Student: What are we starting from?

The target, bacterial UDP-N-acetylglucosamine kinase: MPLIAGPKLTNFEDVHPDLRKEAIGLIADVLAKSKSSNRPRLIHLCGIPGAGKTRYAKQWISQNCDFVCVQFDTVMEQLSGYCRDRSELGLAKAFQKWELPARAIGYHLFQSLVENRRNILFDHSATSKSHIELIQNVKNMGYHTEMHYLSCSPDEAIRRVQQREKIIQRHTPEKLIHDRHNALPELLPVYESLVDLFVSVS

The binder, a nanobody: EVQLVESGGGLVQAGGSLRLFCAASGFTVSGEYMAWLRQAPGKRREWVALISDRGMKIYADSVKDRFTISRDNAKNTVSLQMNSLKPEDTAIYFCARLSDNEPSLWGQGTQVTVSS

Co-folded model of the target and the binder:
């Protein structure tokens, strides 16, 4: 049973067969380099774009080497088709083509890690309400769940995103950042009650 | 014009039961994440229960096994069956439609009071 599903999500089975075969190989490599746990943990990050989640994730992993980090950009960067298209078409066009397949593969990776009882750091904003369902499913599989919330003003987030856009050639509209900032506080009560441990990170 | 209207609140003795209803207009509940939250005087708003767009039911630990969320697509309503009520369940109960990219839609709330 998939941990996350919906009519608006690209499913792994809808990914091109050759890409699915590559993804299965990449996931097998991740499993081979990681260990199962008798008391598996999920650390789910939370915050608007630009809140500092990726920096926090890197610091966490450096201090908690038994965790596997799931981040969709990292998944995309490991795909041979993305690497080729980045070289031939540039960063923006490659991202546009590969972001949805990478997301589908990323959720499939996440599901495989949960099924194999790995400790997971999920570098994701949690601004999608579908992750409420994802976290509940992971709890039902015996995981200890934590959410680490990175609060950030919209102005600071926009400034950080604009700096990043000069490097990664992706545009995040300011309106999107504001909209997610306004919606997130209404999701937080659900997450606070749902997870086993909720941590606000300054 | 979208609206949520709660009903069914009232006074009940501890150990009793109550059923809340949330009527939706201007949209269909079957495709939505619908939730119940509550707020006691002087406390933060607390999530109680949720039903996902695919029908998964999720509960706060404090109400698990006592409360049941349900959706009636024909009536376009969401309900909350509350059993084994405790004084700490006393609150204004709100129905909500959760969203990713805009503020949630809220009803006006219905008062539930559980006496000792």
């Amino acid at each position: 049973m998939p941990l996350i599903a919906g009519p608006k999500l690209t499913n792994f089975e809808d990914v091109h067969p050759d890409l699915r075969k590559e993804a299965i190989g990449l996931i097998a490599d991740v499993l081979a380099k990681s260990k199962s746990s008798n008391r598996p943990r999920l650390i789910h990050l939370c915050g608007i774009p630009g809140a500092g989640k990726t920096r926090y994730a890197k610091q966490w992993i450096s201090q908690n080497c038994d965790f596997v980090c799931v981040q969709f950009d990292t998944v995309m960067e490991q795909l041979s088709g993305y690497c080729r298209d980045r070289s031939e078409l540039g960063l923006a066009k490659a991202f546009q083509k590969w972001e949805l397949p990478a997301r589908a593969i990323g959720y499939h990776l996440f599901q495989s890690l949960v099924e194999n009882r790995r400790n997971i750091l999920f570098d994701h904003s949690a601004t999608s309400k579908s992750h409420i369902e994802l976290i509940q499913n992971v709890k039902n599989m015996g995981y200890h769940t934590e959410m680490h919330y990175l609060s950030c003003s919209p102005d600071e987030a926009i400034r950080r995103v604009q700096q990043r856009e000069k490097i990664i050639q992706r545009h995040t509209p300011e309106k999107l950042i504001h909209d997610r900032h306004n919606a997130l506080p209404e999701l937080l009560p659900v997450y606070e009650s749902l997870v086993d441990l909720f941590v606000s990170v300054s | 014009e979208v609206q949520l209207v709660e009903s069914g609140g009232g006074l009940v003795q501890a150990g009793g039961s109550l059923r809340l209803f949330c009527a939706a207009s201007g949209f269909t509940v079957s495709g939505e994440y619908m939730a119940w939250l509550r707020q006691a005087p002087g406390k933060r708003r607390e999530w109680v229960a949720l039903i996902s767009d695919r029908g998964m039911k999720i509960y706060a630990d404090s109400v698990k096994d006592r409360f049941t969320i349900s959706r009636d697509n024909a009536k376009n309503t969401v309900s909350l069956q509350m059993n084994s009520l405790k004084p700490e369940d006393t609150a204004i109960y709100f129905c909500a439609r959760l969203s990713d990219n805009e503020p949630s839609l809220w009803g006006q709330g219905t008062q539930v009071t559980v006496s000792s």

Tutor: Every structure and outcome here is a prediction, with no measured affinity behind it. Numbering runs sequentially along each chain, not by an antibody scheme.

Student: Where does the nanobody sit?

Tutor: Mostly on two helical stretches of the target, around K129 to N137 and R180 to L194, and on nearby loops. The binder's CDR1 and CDR2 gather around target E133, its CDR3 reaches K129, R180 and E186, and its framework W47 rests on V190, S193 and L194.

Student: The first round is M56Y+E102V. What happens?

Tutor: The modelled interface deteriorates. In CDR2, M56 lies along the target's E133, Q136 and N137. Tyrosine keeps E133 and hydrogen-bonds to N137, but loses the packing on Q136 and N137. CDR3 position 102 only grazes target A183 either way. A flexible methionine may fit better than a rigid ring, though the substitutions aren't separated. We keep the starting design.

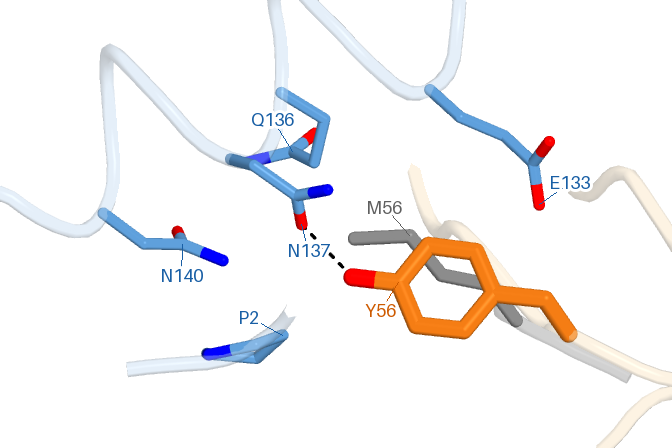
M56Y near target E133, Q136 and N137, with the old side chain gray, the new one orange and target residues blue. Only one of the repeated predictions is pictured each time, with dashes for its possible hydrogen bonds; the description keeps to bonds found in a majority of the models.

Student: What about P103R, in CDR3?

Tutor: The modelled interaction gets much stronger, and this becomes the working design. Proline only brushes the target's E186, and arginine does little more with N182 and E186, while the binder's L98 gains packing on target L187. Those contacts hardly explain so large a gain. Perhaps removing proline lets the loop settle, or a positive charge suits the acidic surroundings.

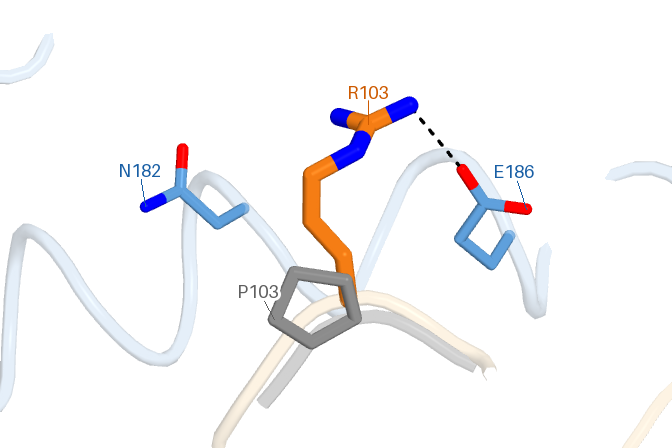
P103R with target N182 and E186.

Student: And I58E, in CDR2?

Tutor: The modelled interaction gets weaker, so I58 stays. Isoleucine packs on the target's I132, E133 and Q136. Glutamate trades that for a hydrogen bond to Q136 and contact with L194. Binder W47 and N101 gain hydrogen bonds, but other packing on target E133 and L187 goes. An acid probably sits poorly beside hydrophobic I132 and negative E133.

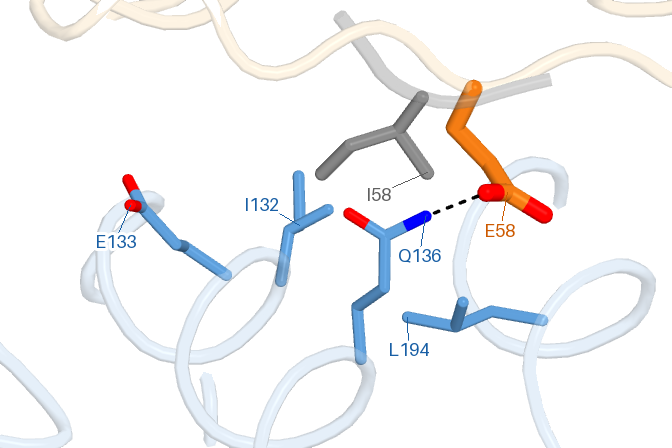
I58E with target I132, E133, Q136 and L194.

Student: How does Y33R fare in CDR1?

Tutor: The modelled interface deteriorates sharply, and we keep tyrosine. Y33 packs on the target's K129 and E133 and hydrogen-bonds to the latter. Arginine still touches K129 and forms a salt bridge to E133, but binder S52 and R54 lose their bonds to that glutamate, and framework R44 loses its bridge to target E192. The newcomer seems to compete with its neighbours while bringing positive charge up against a lysine.

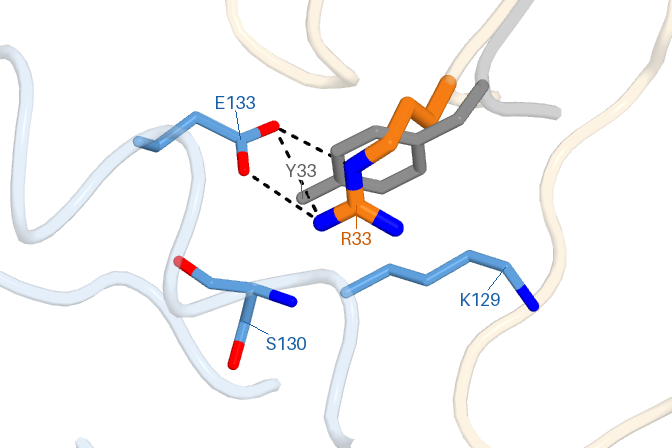
Y33R with target K129, S130 and E133.

Student: What does G31Y+D53F do?

Tutor: It makes the modelled interaction weaker, so the working design stands. CDR1 position 31 has no lasting contact either way. In CDR2, phenylalanine removes a negative charge near the target's E133 and packs on A5 and G6. That looks favorable, but binder I58 loses target I132 and E133, and binder S52 stops packing on E133. In this setting, those losses may outweigh the gain.

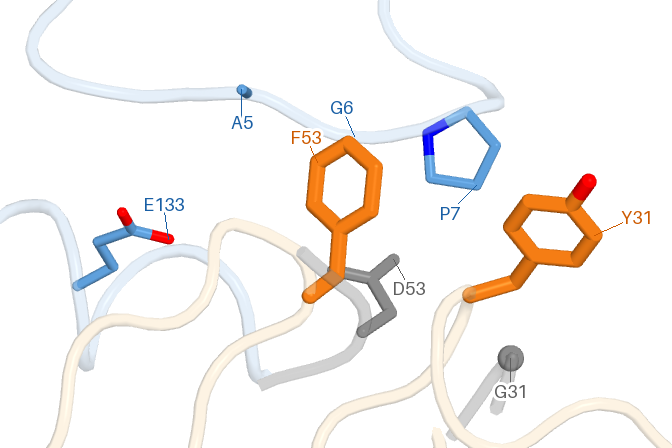
D53F and G31Y with target A5, G6, P7 and E133.

Student: Next is L98F+D100P+N101T, all in CDR3.

Tutor: The modelled interface deteriorates badly, and none is kept. In the working design, L98 packs on target L187, N101 hydrogen-bonds to target R180, and D100 holds target K129 by both a salt bridge and a backbone hydrogen bond. The variant has no reliable placement, so its contacts can't be read. Proline cannot reproduce aspartate's bonds, but any of the three could be responsible.

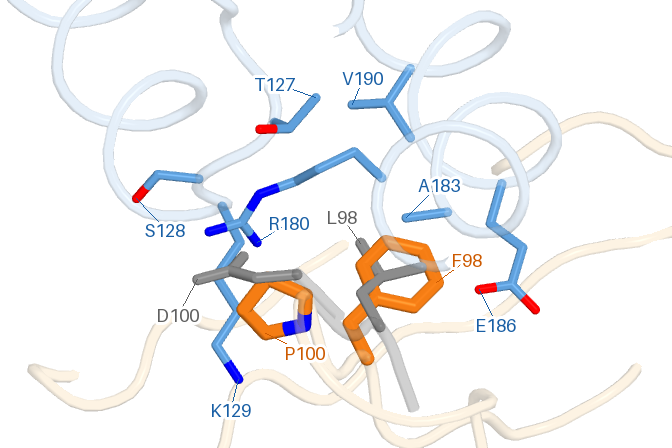
D100P and L98F with target residues including S128, K129, R180 and E186.

Student: And R54M+D100Y+R103Y?

Tutor: The modelled interaction gets far weaker, and we discard them. Again the binder's position is uncertain. The substitutions remove the charges that pair CDR2's R54 with target E133 and CDR3's D100 with target K129, along with the arginine at 103. This round and the previous one both replace D100, which suggests it matters without isolating it.

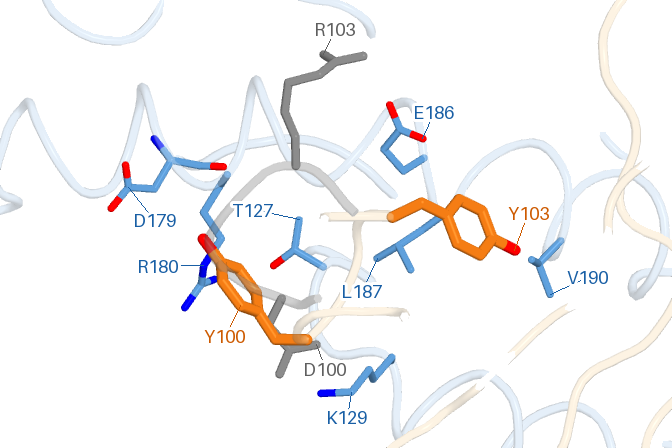
D100Y and R103Y, laid onto the earlier design's pose, with target residues including K129, R180 and E186.

Student: What comes of G55D?

Tutor: The modelled interface is essentially unchanged. Neither residue makes steady contact with the target from this CDR2 position, so the added charge presumably faces solvent. The working design keeps glycine.

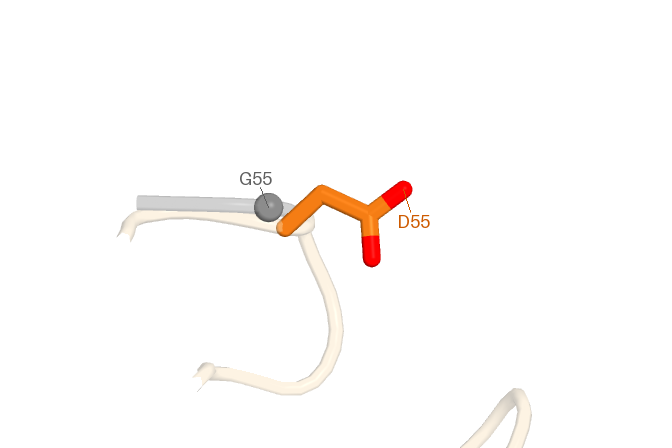
G55D, with no target residue close enough to be drawn.

Student: How about S104P, in CDR3?

Tutor: The modelled interaction gets weaker, so serine stays. Both residues pack on the target's E186, and the contacts don't explain the difference. In the starting design, though, S104 hydrogen-bonds to E186 through both side chain and backbone. Proline can do neither, and may also constrain the loop.

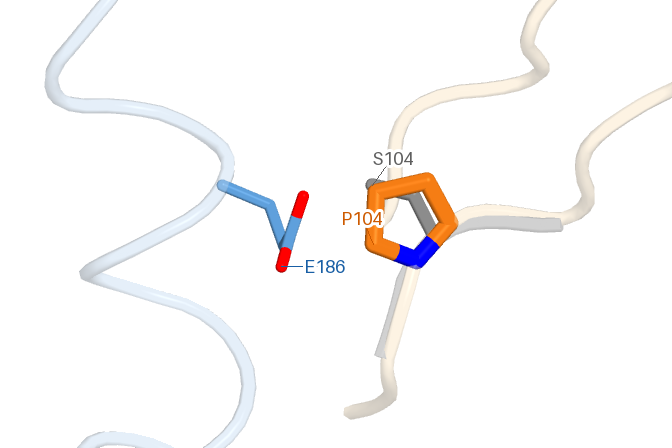
S104P with target E186.

Student: And S99A, in the same loop?

Tutor: The modelled interaction holds about level, and alanine isn't adopted. Serine skims the target's K129, A183 and L187, while alanine skims T127, K129 and L187. Binder Y33, S52 and I58 lose packing on target E133 at no evident cost. The serine hydroxyl appears dispensable.

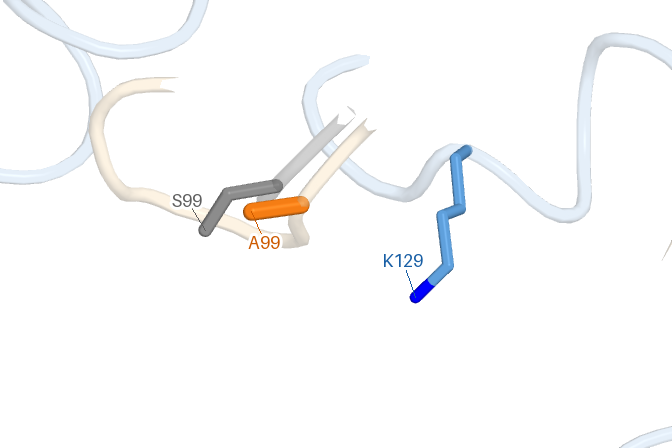
S99A with target K129.

Student: What happens with G31Y+S52T?

Tutor: The modelled interface stays much the same, so the working design does too. Position 31 still finds no steady partner. In CDR2, threonine keeps serine's packing on the target's E133 but not its hydrogen bond. Binder E32 gains a salt bridge to target K129, while binder I58 loses target I132 and E133. The gains and losses may cancel.

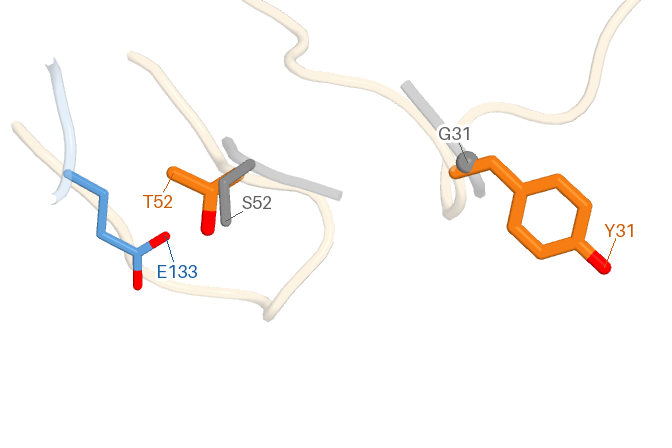
S52T and G31Y with target E133.

Student: What about R54Y alone?

Tutor: There is no clear change in the modelled interaction, and arginine is retained. R54 packs on the target's A5 and forms a salt bridge with E133. Tyrosine instead packs on E133 and hydrogen-bonds to it. So a neutral donor can apparently stand in for the charge.

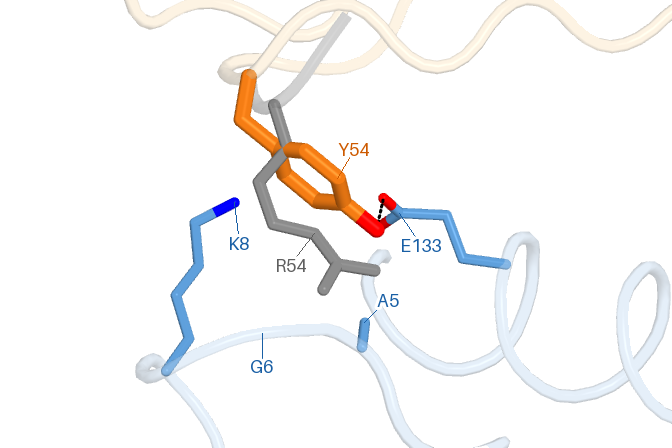
R54Y with target A5, G6, K8 and E133.

Student: Then K57I+S99G?

Tutor: The modelled interface improves, and both enter the working design. CDR2 position 57 has no steady contact before or after, and glycine at 99 only brushes the target's K129. The gains lie elsewhere: binder E32 forms a salt bridge with K129, and binder W47 and R54 hydrogen-bond to the backbone of target P189 and P2. Some packing on target E133 goes, as does binder R44's bridge to E192. Glycine may let CDR3 reseat, but neither substitution can be credited alone.

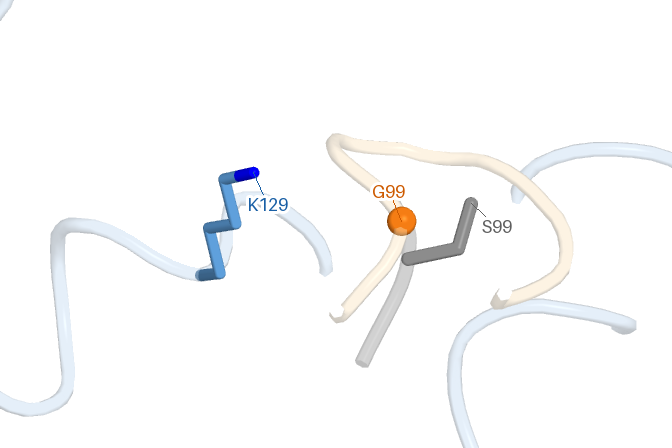
S99G with target K129.

Student: What does N101T do by itself?

Tutor: The modelled interface deteriorates steeply, so N101 remains. By now this CDR3 asparagine hydrogen-bonds to the target's T127 and the backbone of S128, packs on S128, and pairs its own backbone with that of T127. Threonine loses all this and merely grazes target R180. Shorter and branched near the backbone, it probably cannot reproduce the amide's geometry. It may also have contributed to the loss with L98F+D100P+N101T.

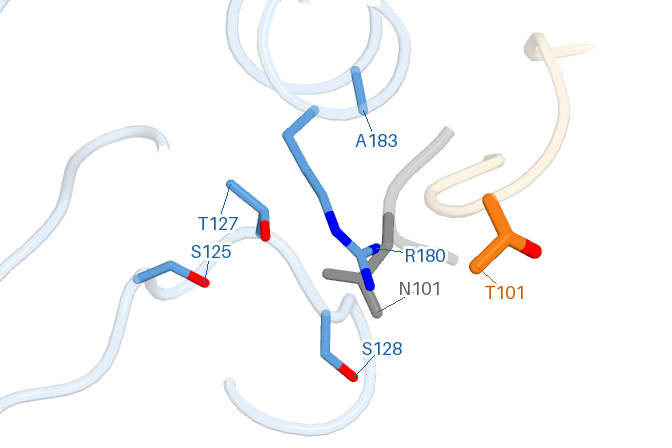
N101T with target residues including T127, S128 and R180.

Student: And G31Y+S52T+D53F?

Tutor: The modelled interaction gets stronger, and all three join the working design. F53 replaces the acid near the target's E133 and packs along A5, G6 and P7, with Y31 lightly touching P7. T52 keeps serine's hydrogen bond to E133 and adds packing. Binder I58 gains target L194, though binder Y33 loses its hydrogen bond to E133, and M56 and D100 lose some packing. Earlier, G31Y+D53F hurt and G31Y+S52T was neutral. The difference could come from combining all three, or from having K57I+S99G in place.

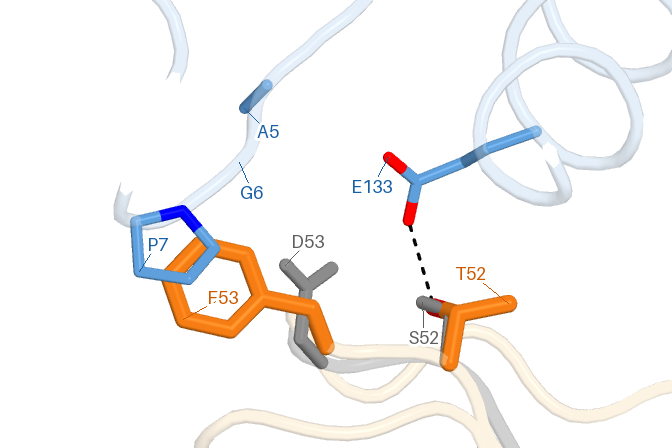
D53F and S52T with target A5, G6, P7 and E133.

Student: Which design comes out best overall?

Tutor: That one, carrying G31Y+S52T+D53F+K57I+S99G+P103R. Its modelled interface is confidently placed and greatly improved over the start.

Its sequence: EVQLVESGGGLVQAGGSLRLFCAASGFTVSYEYMAWLRQAPGKRREWVALITFRGMIIYADSVKDRFTISRDNAKNTVSLQMNSLKPEDTAIYFCARLGDNERSLWGQGTQVTVSS

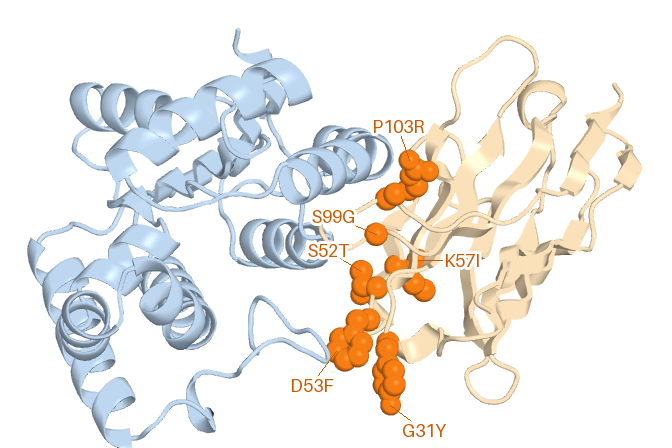
The whole final complex, with the target pale blue, the binder pale orange and side chains that differ from the start as orange spheres.

Student: So what does this target want from a binder?

Tutor: The predictions favor a polar grip on the target's T127 to K129. That means asparagine at binder position 101, tyrosine at 33 against K129, and probably aspartate at 100, with E32 supplying a salt bridge.

Around target E133 they favor hydrogen-bond donors: serine or threonine at binder position 52, and arginine or tyrosine at 54. Nonpolar side chains cover the surrounding surface, with binder W47 and L50 on target V190, M56 on Q136 and I58 on L194. Phenylalanine at 53 suits the target's A5 to P7, though only in one of the two combinations tried.

Near target E186, they favor arginine over proline at binder position 103 and serine over proline at 104, while 99 tolerates small residues. They argue against arginine at 33, glutamate at 58, threonine at 101, and replacing several of CDR3's contact residues at once.